# Mutating a minibinder against biotin carboxylase

The target is bacterial biotin carboxylase.

Target sequence: MEEMRSIHSVMPYSGASSAMGNSHDHATRSELGRRIARLCNAEFLEAGRNGFGGAAATGAGLFWIPNDVLTREEAAELGISRADQLFGGVVPRPFVGTKIVSHGLLADNAAAPPGWAHGLAARLADAVLRGFSVFSAADARAAGRLLLAHGPIRLKDVKGTAGKGQTVVATGAELDRAIADIPPPDLAGHGLVIEQNLEDVVTYSVGTVSLFGQTIAYWGTQRLTLDNHGEVAYGGSQLHCVRGGFAALKRQLLAPELAEAVDKAARYDRALFDAYPGLFASRRNYDVALGRDGQGRQRIGVLEQSWRAGGASGAEMLAFEAFAAQPDRAAITCATVEVYGDVDAAPPEAALYYSGVDPVVGPLSKYAVEL

Starting binder: MIKKDPKLYKFFKKVFKNFRKLSEEEQLKEALKLAKKIRLDSSKFNEHQLADLAVEMLKKYPDKTFDEVIK

Co-folded model of the target and the binder:
């Protein structure tokens, strides 16, 4: 009863390079932290009391909620060596935490960051779309031309430092122009994903959360909204959660396409964690696309991973709380909602994560609710 | 901003101008068709998500033009 796996305190962490220490995102992680602390009968510690927000706080019994995936070095500074010490994940190399890992290189001798797992692409082939990860303009042009033989392709910025997100091209000339727009240091340093383009896309979220010896799994969908500046933004997620891991989730599925998406996410997860020693995570989310290729054929593939708290984490936590409170309950449907322009949008029964006027994004409500 | 993305702006403006009197189901169908026609690819969002958003905005703002909504 008095031992909750030696966890005494839960606290947020923001890396030294983080620019957003007082945002709605920080408030969301703080509320997530308070809820986790309640689940494990621990104290939630605000950043200022212990001098972090960039300052190290260490010791046995700490549980961390990072704003992003942690590097091995960051984890060591915080005393994190196991998945049960954080809500998120630790990567052995920075590139492992990005979508660049989803595809193989053009060739074994192609430009790549140190520690690239060359055997991984073969294991992922049936779980991802056709694509390449490239770290040079020459490889980008060559990989893109190979893929163009099968239809339009999508170029995906890994970090977005070039000021562009994703570009769809259908010809070699369009490909060359898109590559020319990428600063060479960004391409060499972060890489570029070049992937077959799909039409009629539906995107599923598929994931697991493991906390304090308990695991939930889910599939879900995402919504868009309009933010206070007239921009398209994330509007929330709806999650269908079950007690247990991917195996339990597979037992719940009836529709063939969704079952395939879950299976591919599970295979992607296993392949990544087998390929990179030192990779561990308590929260594992995968975006899976279902759509039609240039020949009208259905394709299903994992787009990217997230081993950190995300927009759906309020719904993940609500499900976790419900399963903890109701030991015989096997499933729950939960949602997160983000409403711009209204600080009072949350219904009374909702789990409130943020209500206020954010200094950057303006009026915003963020909440989770059982459906 | 949507105003700085000519494809996104064109898409939402056309939905607001031309699809308002359609049933919600027909609004989604026509919005998906339009998104494909103009090759709507706003970096990190798919066409189906953008079509869903456009239909929701029509319902939320029954008496406003798109320019009034994003003003």
């Amino acid at each position: 009863m008095e031992e909750m796996r030696s966890i005494h305190s839960v606290m947020p962490y923001s890396g030294a390079s983080s620019a957003m220490g007082n945002s709605h995102d920080h408030a969301t992680r703080s509320e997530l932290g308070r809820r986790i602390a309640r689940l494990c009968n621990a104290e939630f510690l605000e950043a200022g009391r212990n001098g972090f927000g960039g300052a190290a706080a260490t010791g046995a019994g700490l549980f961390w909620i990072p704003n992003d995936v942690l590097t091995r070095e960051e984890a060591a500074e915080l005393g994190i060596s196991r998945a049960d010490q954080l809500f998120g994940g630790v990567v052995p190399r920075p590139f492992v935490g990005t979508k660049i890992v989803s595809h193989g290189l053009l060739a074994d001798n192609a430009a790549a960051p140190p520690g690239w797992a060359h055997g991984l692409a073969a294991r992922l082939a049936d779980a991802v779309l056709r694509g390449f990860s490239v770290f040079s303009a020459a490889d980008a042009r060559a990989a893109g031309r190979l893929l163009l033989a099968h239809g339009p392709i999508r170029l995906k910025d890994v970090k977005g430092t070039a000021g562009k997100g994703q570009t769809v091209v259908a010809t070699g000339a369009e490909l060359d122009r898109a590559i020319a727009d990428i600063p060479p240091p960004d391409l060499a340093g972060h890489g570029l994903v070049i992937e077959q383009n799909l039409e009629d896309v539906v995107t599923y979220s598929v994931g697991t959360v493991s906390l304090f010896g308990q695991t939930i799994a889910y599939w879900g969908t995402q919504r868009l909204t309009l933010d206070n500046h007239g921009e398209v933004a994330y509007g929330g997620s709806q999650l269908h959660c079950v007690r247990g891991g991917f195996a339990a989730l597979k037992r719940q599925l009836l529709a063939p396409e969704l079952a395939e998406a879950v299976d591919k996410a599970a295979r992607y997860d296993r392949a990544l964690f087998d390929a990179y020693p030192g990779l561990f995570a308590s929260r594992r989310n995968y975006d899976v696309a279902l759509g039609r290729d240039g020949q009208g054929r259905q394709r299903i593939g994992v787009l990217e991973q997230s081993w950190r708290a995300g927009g759906a984490s309020g719904a993940e936590m609500l499900a976790f709380e419900a399963f903890a409170a109701q030991p015989d309950r096997a499933a729950i449907t939960c949602a997160t909602v983000e409403v711009y322009g209204d600080v009072d949008a949350a219904p009374p029964e909702a789990a409130l994560y943020y209500s206020g006027v954010d200094p950057v994004v303006g009026p915003l409500s963020k909440y989770a609710v059982e459906l | 901003m949507i105003k700085k993305d000519p494809k996104l702006y064109k898409f939402f403006k056309k939905v607001f101008k031309n699809f308002r009197k359609l049933s919600e189901e027909e609004q989604l169908k026509e919005a998906l068709k339009l998104a494909k026609k103009i090759r709507l690819d706003s970096s990190k969002f798919n066409e189906h998500q953008l079509a869903d958003l456009a239909v929701e905005m029509l319902k939320k703002y029954p008496d406003k033009t798109f320019d009034e909504v994003i003003k």

All structures and binding effects here are computed predictions, not measurements.

## R39A/F45I/E47Q

In the starting binder, our first baseline, Arg39 forms a salt bridge with the target's Glu199, Phe45 packs against its Leu224 and Val232, and Glu47 grazes its Asp200.

The mutant is predicted to impair binding. Ala39 loses the bridge, Ile45 keeps only Val232, and Gln47 remains peripheral. Lost charge pairing and thinner hydrophobic packing may both contribute.

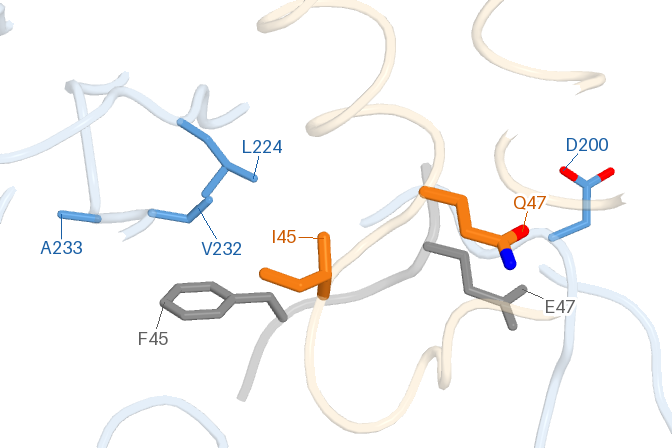
F45I and E47Q near target Asp200, Leu224 and Val232, with old side chains gray, new ones orange and target residues blue. Only one of the repeated predictions is pictured each time, with dashes for its possible hydrogen bonds; the text goes by what most predictions agree on, which may be fewer bonds.

## S42E/F45W/E56D

The binder's Ser42 has no stable contact, Phe45 rests on target Leu224 and Val232, and Glu56 brushes target Arg223 and Leu224.

These mutations are expected to enhance affinity and become the baseline. Trp45 keeps both partners, Glu42 just reaches target Val168, and Asp56 makes no lasting contact. The larger ring may cover the hydrophobic patch better, though its effect is not isolated.

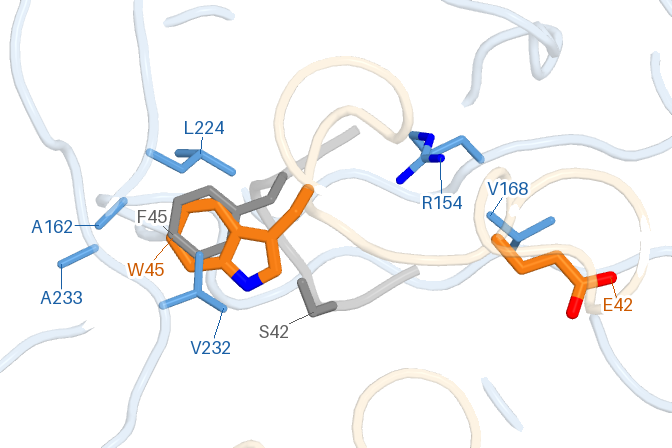
F45W and S42E with target Arg154, Val168, Leu224 and Val232.

## K36H/E47K

Both binder residues face the target's Asp200: Lys36 forms a salt bridge, while Glu47 hydrogen-bonds to its backbone despite their shared charge.

Reduced affinity is expected. His36 and Lys47 hardly reach Asp200, and the binder's Trp45 slips off target Leu224. Removing the repulsion apparently cannot repay these losses.

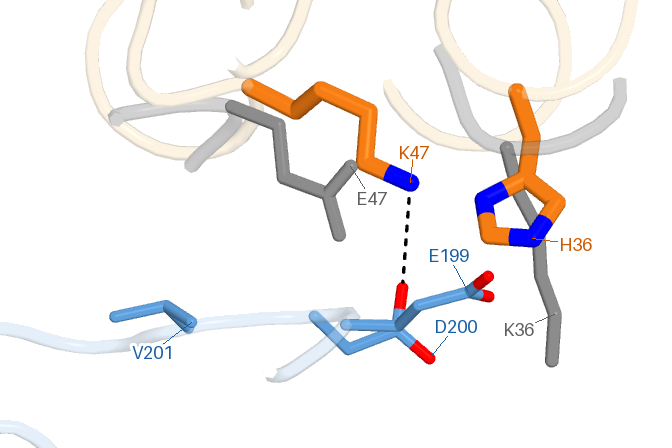
E47K and K36H beside target Glu199, Asp200 and Val201.

## W45Y/H48L

The binder's Trp45 lies against target Leu224 and Val232, and His48, in the third helix, against target Val202.

This pair is predicted to impair binding. Tyr45 retains both partners, while Leu48 only skims Val202. The smaller ring or the looser contact at 48 could be responsible.

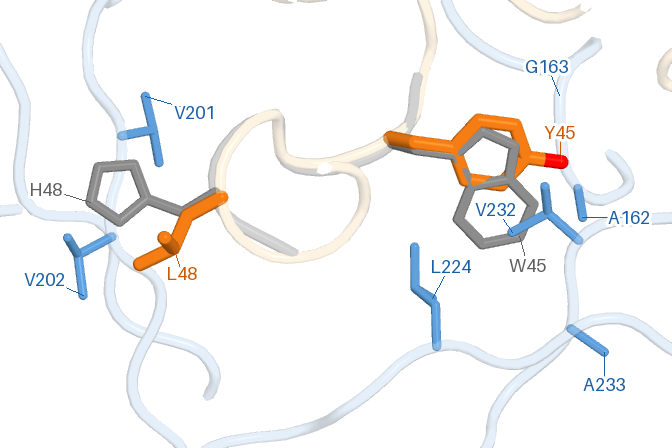
W45Y and H48L with target Val202, Leu224 and Val232.

## L50Y/D52E

In the same binder helix, Leu50 packs on target Leu224 and Val232, while Asp52 has no steady partner.

The mutant is predicted to improve binding and takes over as the baseline. Glu52 packs against target Arg223 and forms a salt bridge with it, plausibly thanks to its extra methylene. Tyr50 keeps only Val232, and the binder's Trp45 gains target Tyr234.

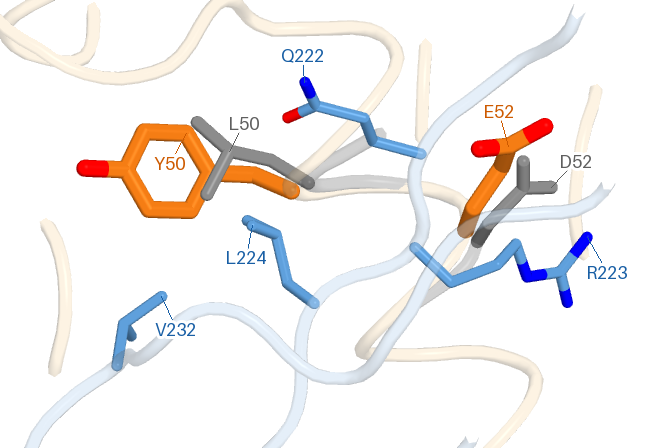
L50Y and D52E near target Arg223, Leu224 and Val232.

## K36Y/S43Q/Q49L

The binder's Lys36 pairs with target Asp200 but sits near the positive Arg292. Ser43 touches target Gln166, and Gln49 target Leu224.

Together, the mutations are expected to reduce affinity. Tyr36 hydrogen-bonds and packs with Asp200, Gln43 leaves Gln166, and Leu49 adds target Gln222. The extra packing may not make up for the missing salt bridge.

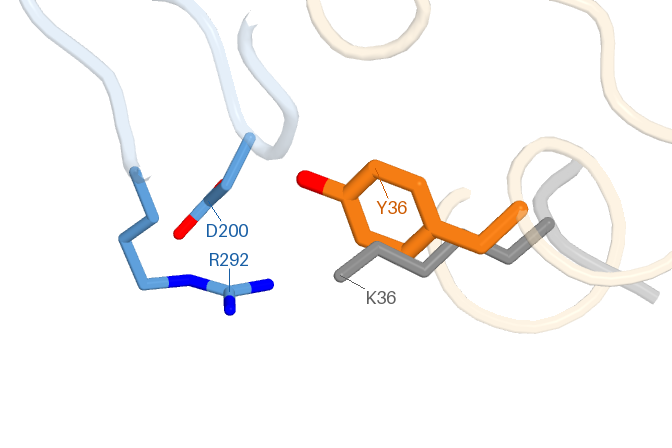
K36Y with target Asp200 and Arg292.

## M1L/E42D/D56Y

The binder's Met1 packs on target Glu231, with a backbone hydrogen bond, and Glu42's backbone bonds to target Arg154. In this baseline, Asp56 forms a salt bridge with target Arg223.

Binding is predicted to be severely impaired. Leu1 keeps its packing, but both hydrogen bonds vanish, and Tyr56 merely grazes target Thr225 and Val339. Losing three polar links at once probably explains the drop.

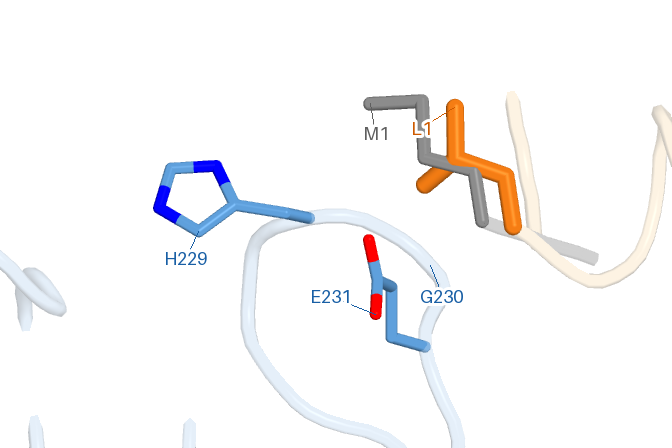
M1L next to target His229, Gly230 and Glu231.

## S43V/E52V

The binder's Ser43 sits against target Gln166, while Glu52 pairs with target Arg223.

The two valines are expected to reduce affinity. Neither finds a steady partner, and the binder's Asp56 also loses its bridge to Arg223. Leaving that arginine without either acid is a likely cost, despite new contacts elsewhere.

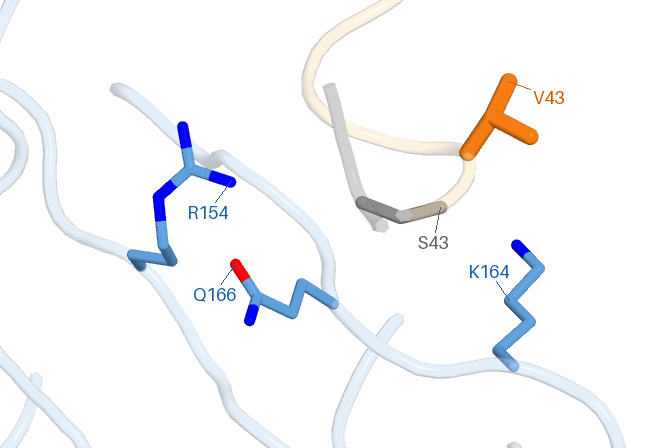
S43V near target Arg154, Lys164 and Gln166.

## I2V/L53Y

The binder's Ile2 packs on target Leu226 and Val232 and shares a backbone hydrogen bond with Gly230. Leu53 nestles among target Leu224, Thr225 and Val232.

A steep reduction in affinity is expected, and no reliable bound arrangement emerges. Tyrosine may be too bulky for leucine's place, although shortening Ile2 could also matter.

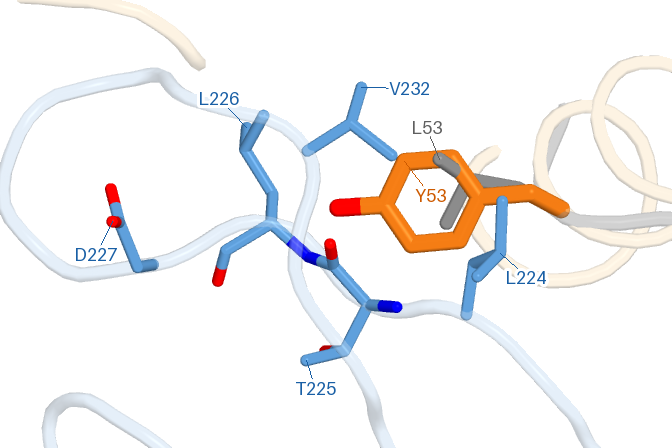
L53Y overlaid on the baseline's pose, with target Leu224, Thr225, Leu226 and Val232.

## H48I/L53I/I70E

The binder's His48 now only brushes target Val201 and Val202, and Ile70 skims target Leu226. Leu53 again starts against target Leu224, Thr225 and Val232.

This combination is predicted to impair binding drastically, again leaving the complex uncertain. Isoleucine matches leucine's size but branches closer to the backbone, so shape may matter at 53. The other two mutations could share the blame.

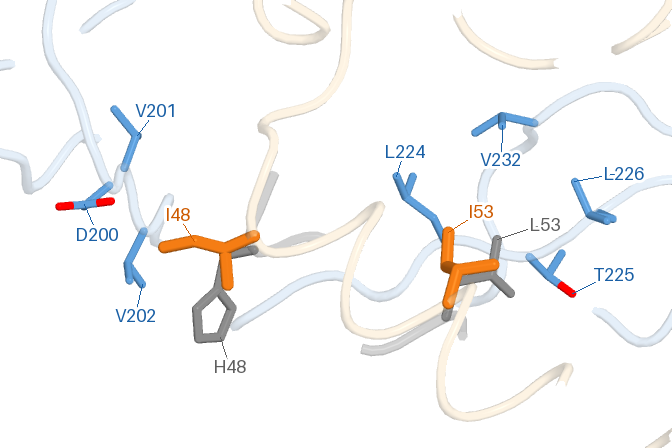
L53I and H48I with target Val201, Val202, Leu224, Thr225 and Val232.

## E52D/D56N

The binder's Glu52 and Asp56 both form salt bridges with target Arg223, and Glu52 also packs against it.

These conservative changes are expected to reduce affinity. Asp52 keeps its bridge but not the packing, while neutral Asn56 offers only a hydrogen bond. Both reach and charge seem to count here.

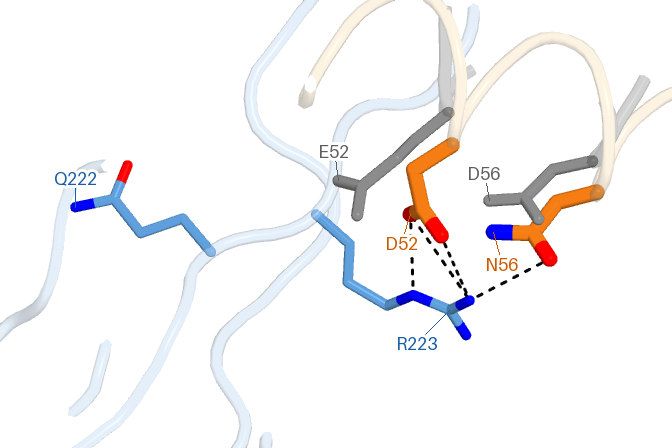
E52D and D56N beside target Gln222 and Arg223.

## N46S/Y50K

The binder's loop residue Asn46 lightly touches target Val201 and Thr203, while Tyr50 packs on target Val232.

The pair is predicted to improve binding, making it the new baseline. Ser46 settles against Val201, and Lys50 only grazes target Leu224. The binder's Asp41 gains a salt bridge to target Arg154, and Glu42 a hydrogen bond to the target's Val168 backbone, though Ile2 loses Gly230 and Val232. The smaller serine may let the loop seat better.

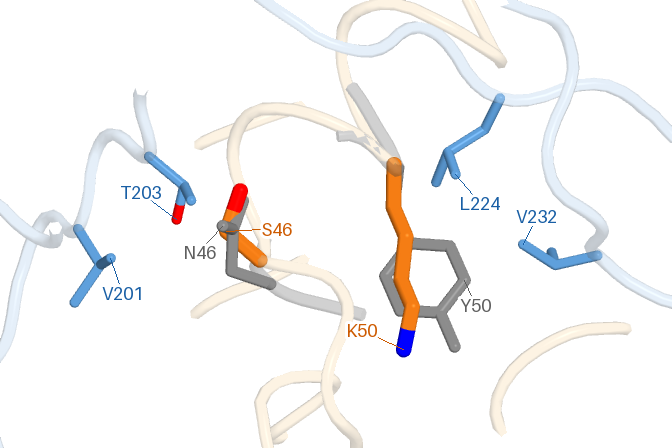
N46S and Y50K with target Val201, Thr203, Leu224 and Val232.

## D41N/S43G/H48R

The binder's Asp41 holds target Arg154 through a salt bridge and a backbone hydrogen bond, but lies near the negative Glu199. Ser43 brushes target Arg154 and Gln166, and His48 target Val201.

Predicted binding is essentially unchanged, so the baseline stays. Asn41 sheds both bridge and repulsion, Gly43 makes backbone hydrogen bonds to Arg154 and Gln166, and Arg48 remains marginal. Gains and losses plausibly cancel.

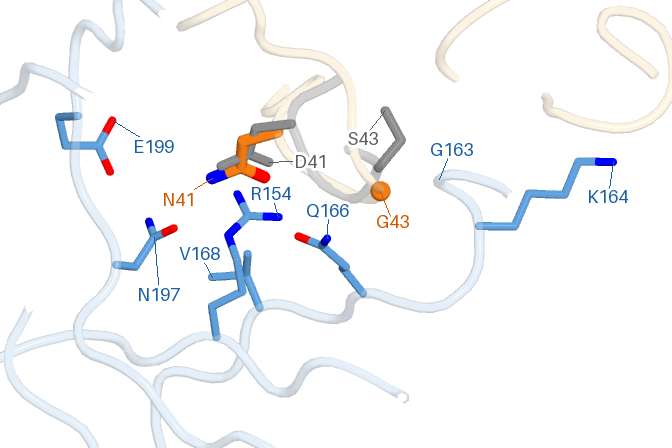
D41N and S43G near target Arg154, Gln166 and Glu199.

## S43A/D56N

The binder's Ser43 has only glancing contact with target Arg154 and Gln166, whereas Asp56 pairs with target Arg223.

Affinity is expected to fall sharply. Ala43 gains a backbone hydrogen bond to Arg154, but Asn56 has no steady partner, and the binder's Glu42 loses its bond to target Val168. As in the earlier Asn56 mutant, the missing charge is a likely contributor.

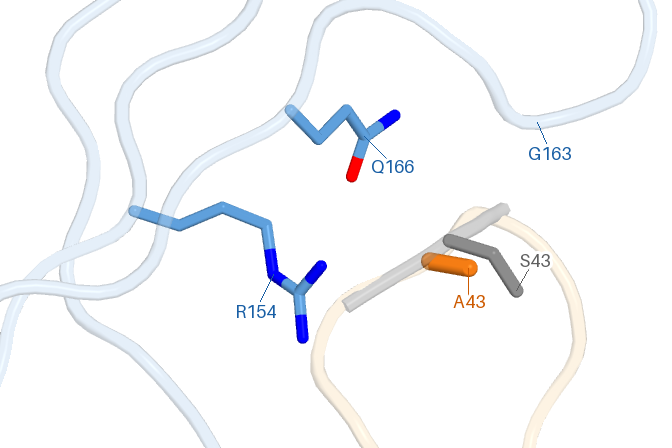
S43A with target Arg154, Gly163 and Gln166.

## What the target wants

The best design carries S42E/F45W/N46S/L50K/D52E/E56D. It is predicted to bind far better than the starting binder, with a confidently modelled interface.

Final binder: MIKKDPKLYKFFKKVFKNFRKLSEEEQLKEALKLAKKIRLDESKWSEHQKAELAVDMLKKYPDKTFDEVIK

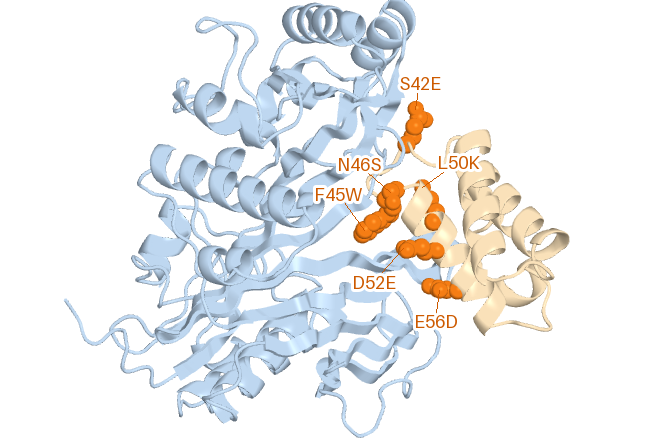
The final complex, with the target pale blue, the binder pale orange and side chains that differ from the start as orange spheres.

The predictions favor hydrophobic cover for the target's strand residues Leu224, Leu226, Val232 and Tyr234. The binder supplies a large aromatic in Trp45 and a central leucine at 53, supported by Leu8, Phe12, Met57 and Phe66. Position 50 need not be hydrophobic.

Around this patch, they favor complementary charges: binder Lys36 for target Asp200, and Asp56 for target Arg223. Glu52 also looks useful, although its bridge is not a steady feature of the final model. In the binder's loop, small Ser46 suits target Val201, Glu42 bonds to the target's Val168 backbone, and Asp41 meets target Arg154, though its charge appears negotiable.

Every mutation came with others, so individual effects remain inferences. Still, the predictions argue against replacing Leu53, shrinking the ring at 45, or removing the charges at 36, 52 and 56.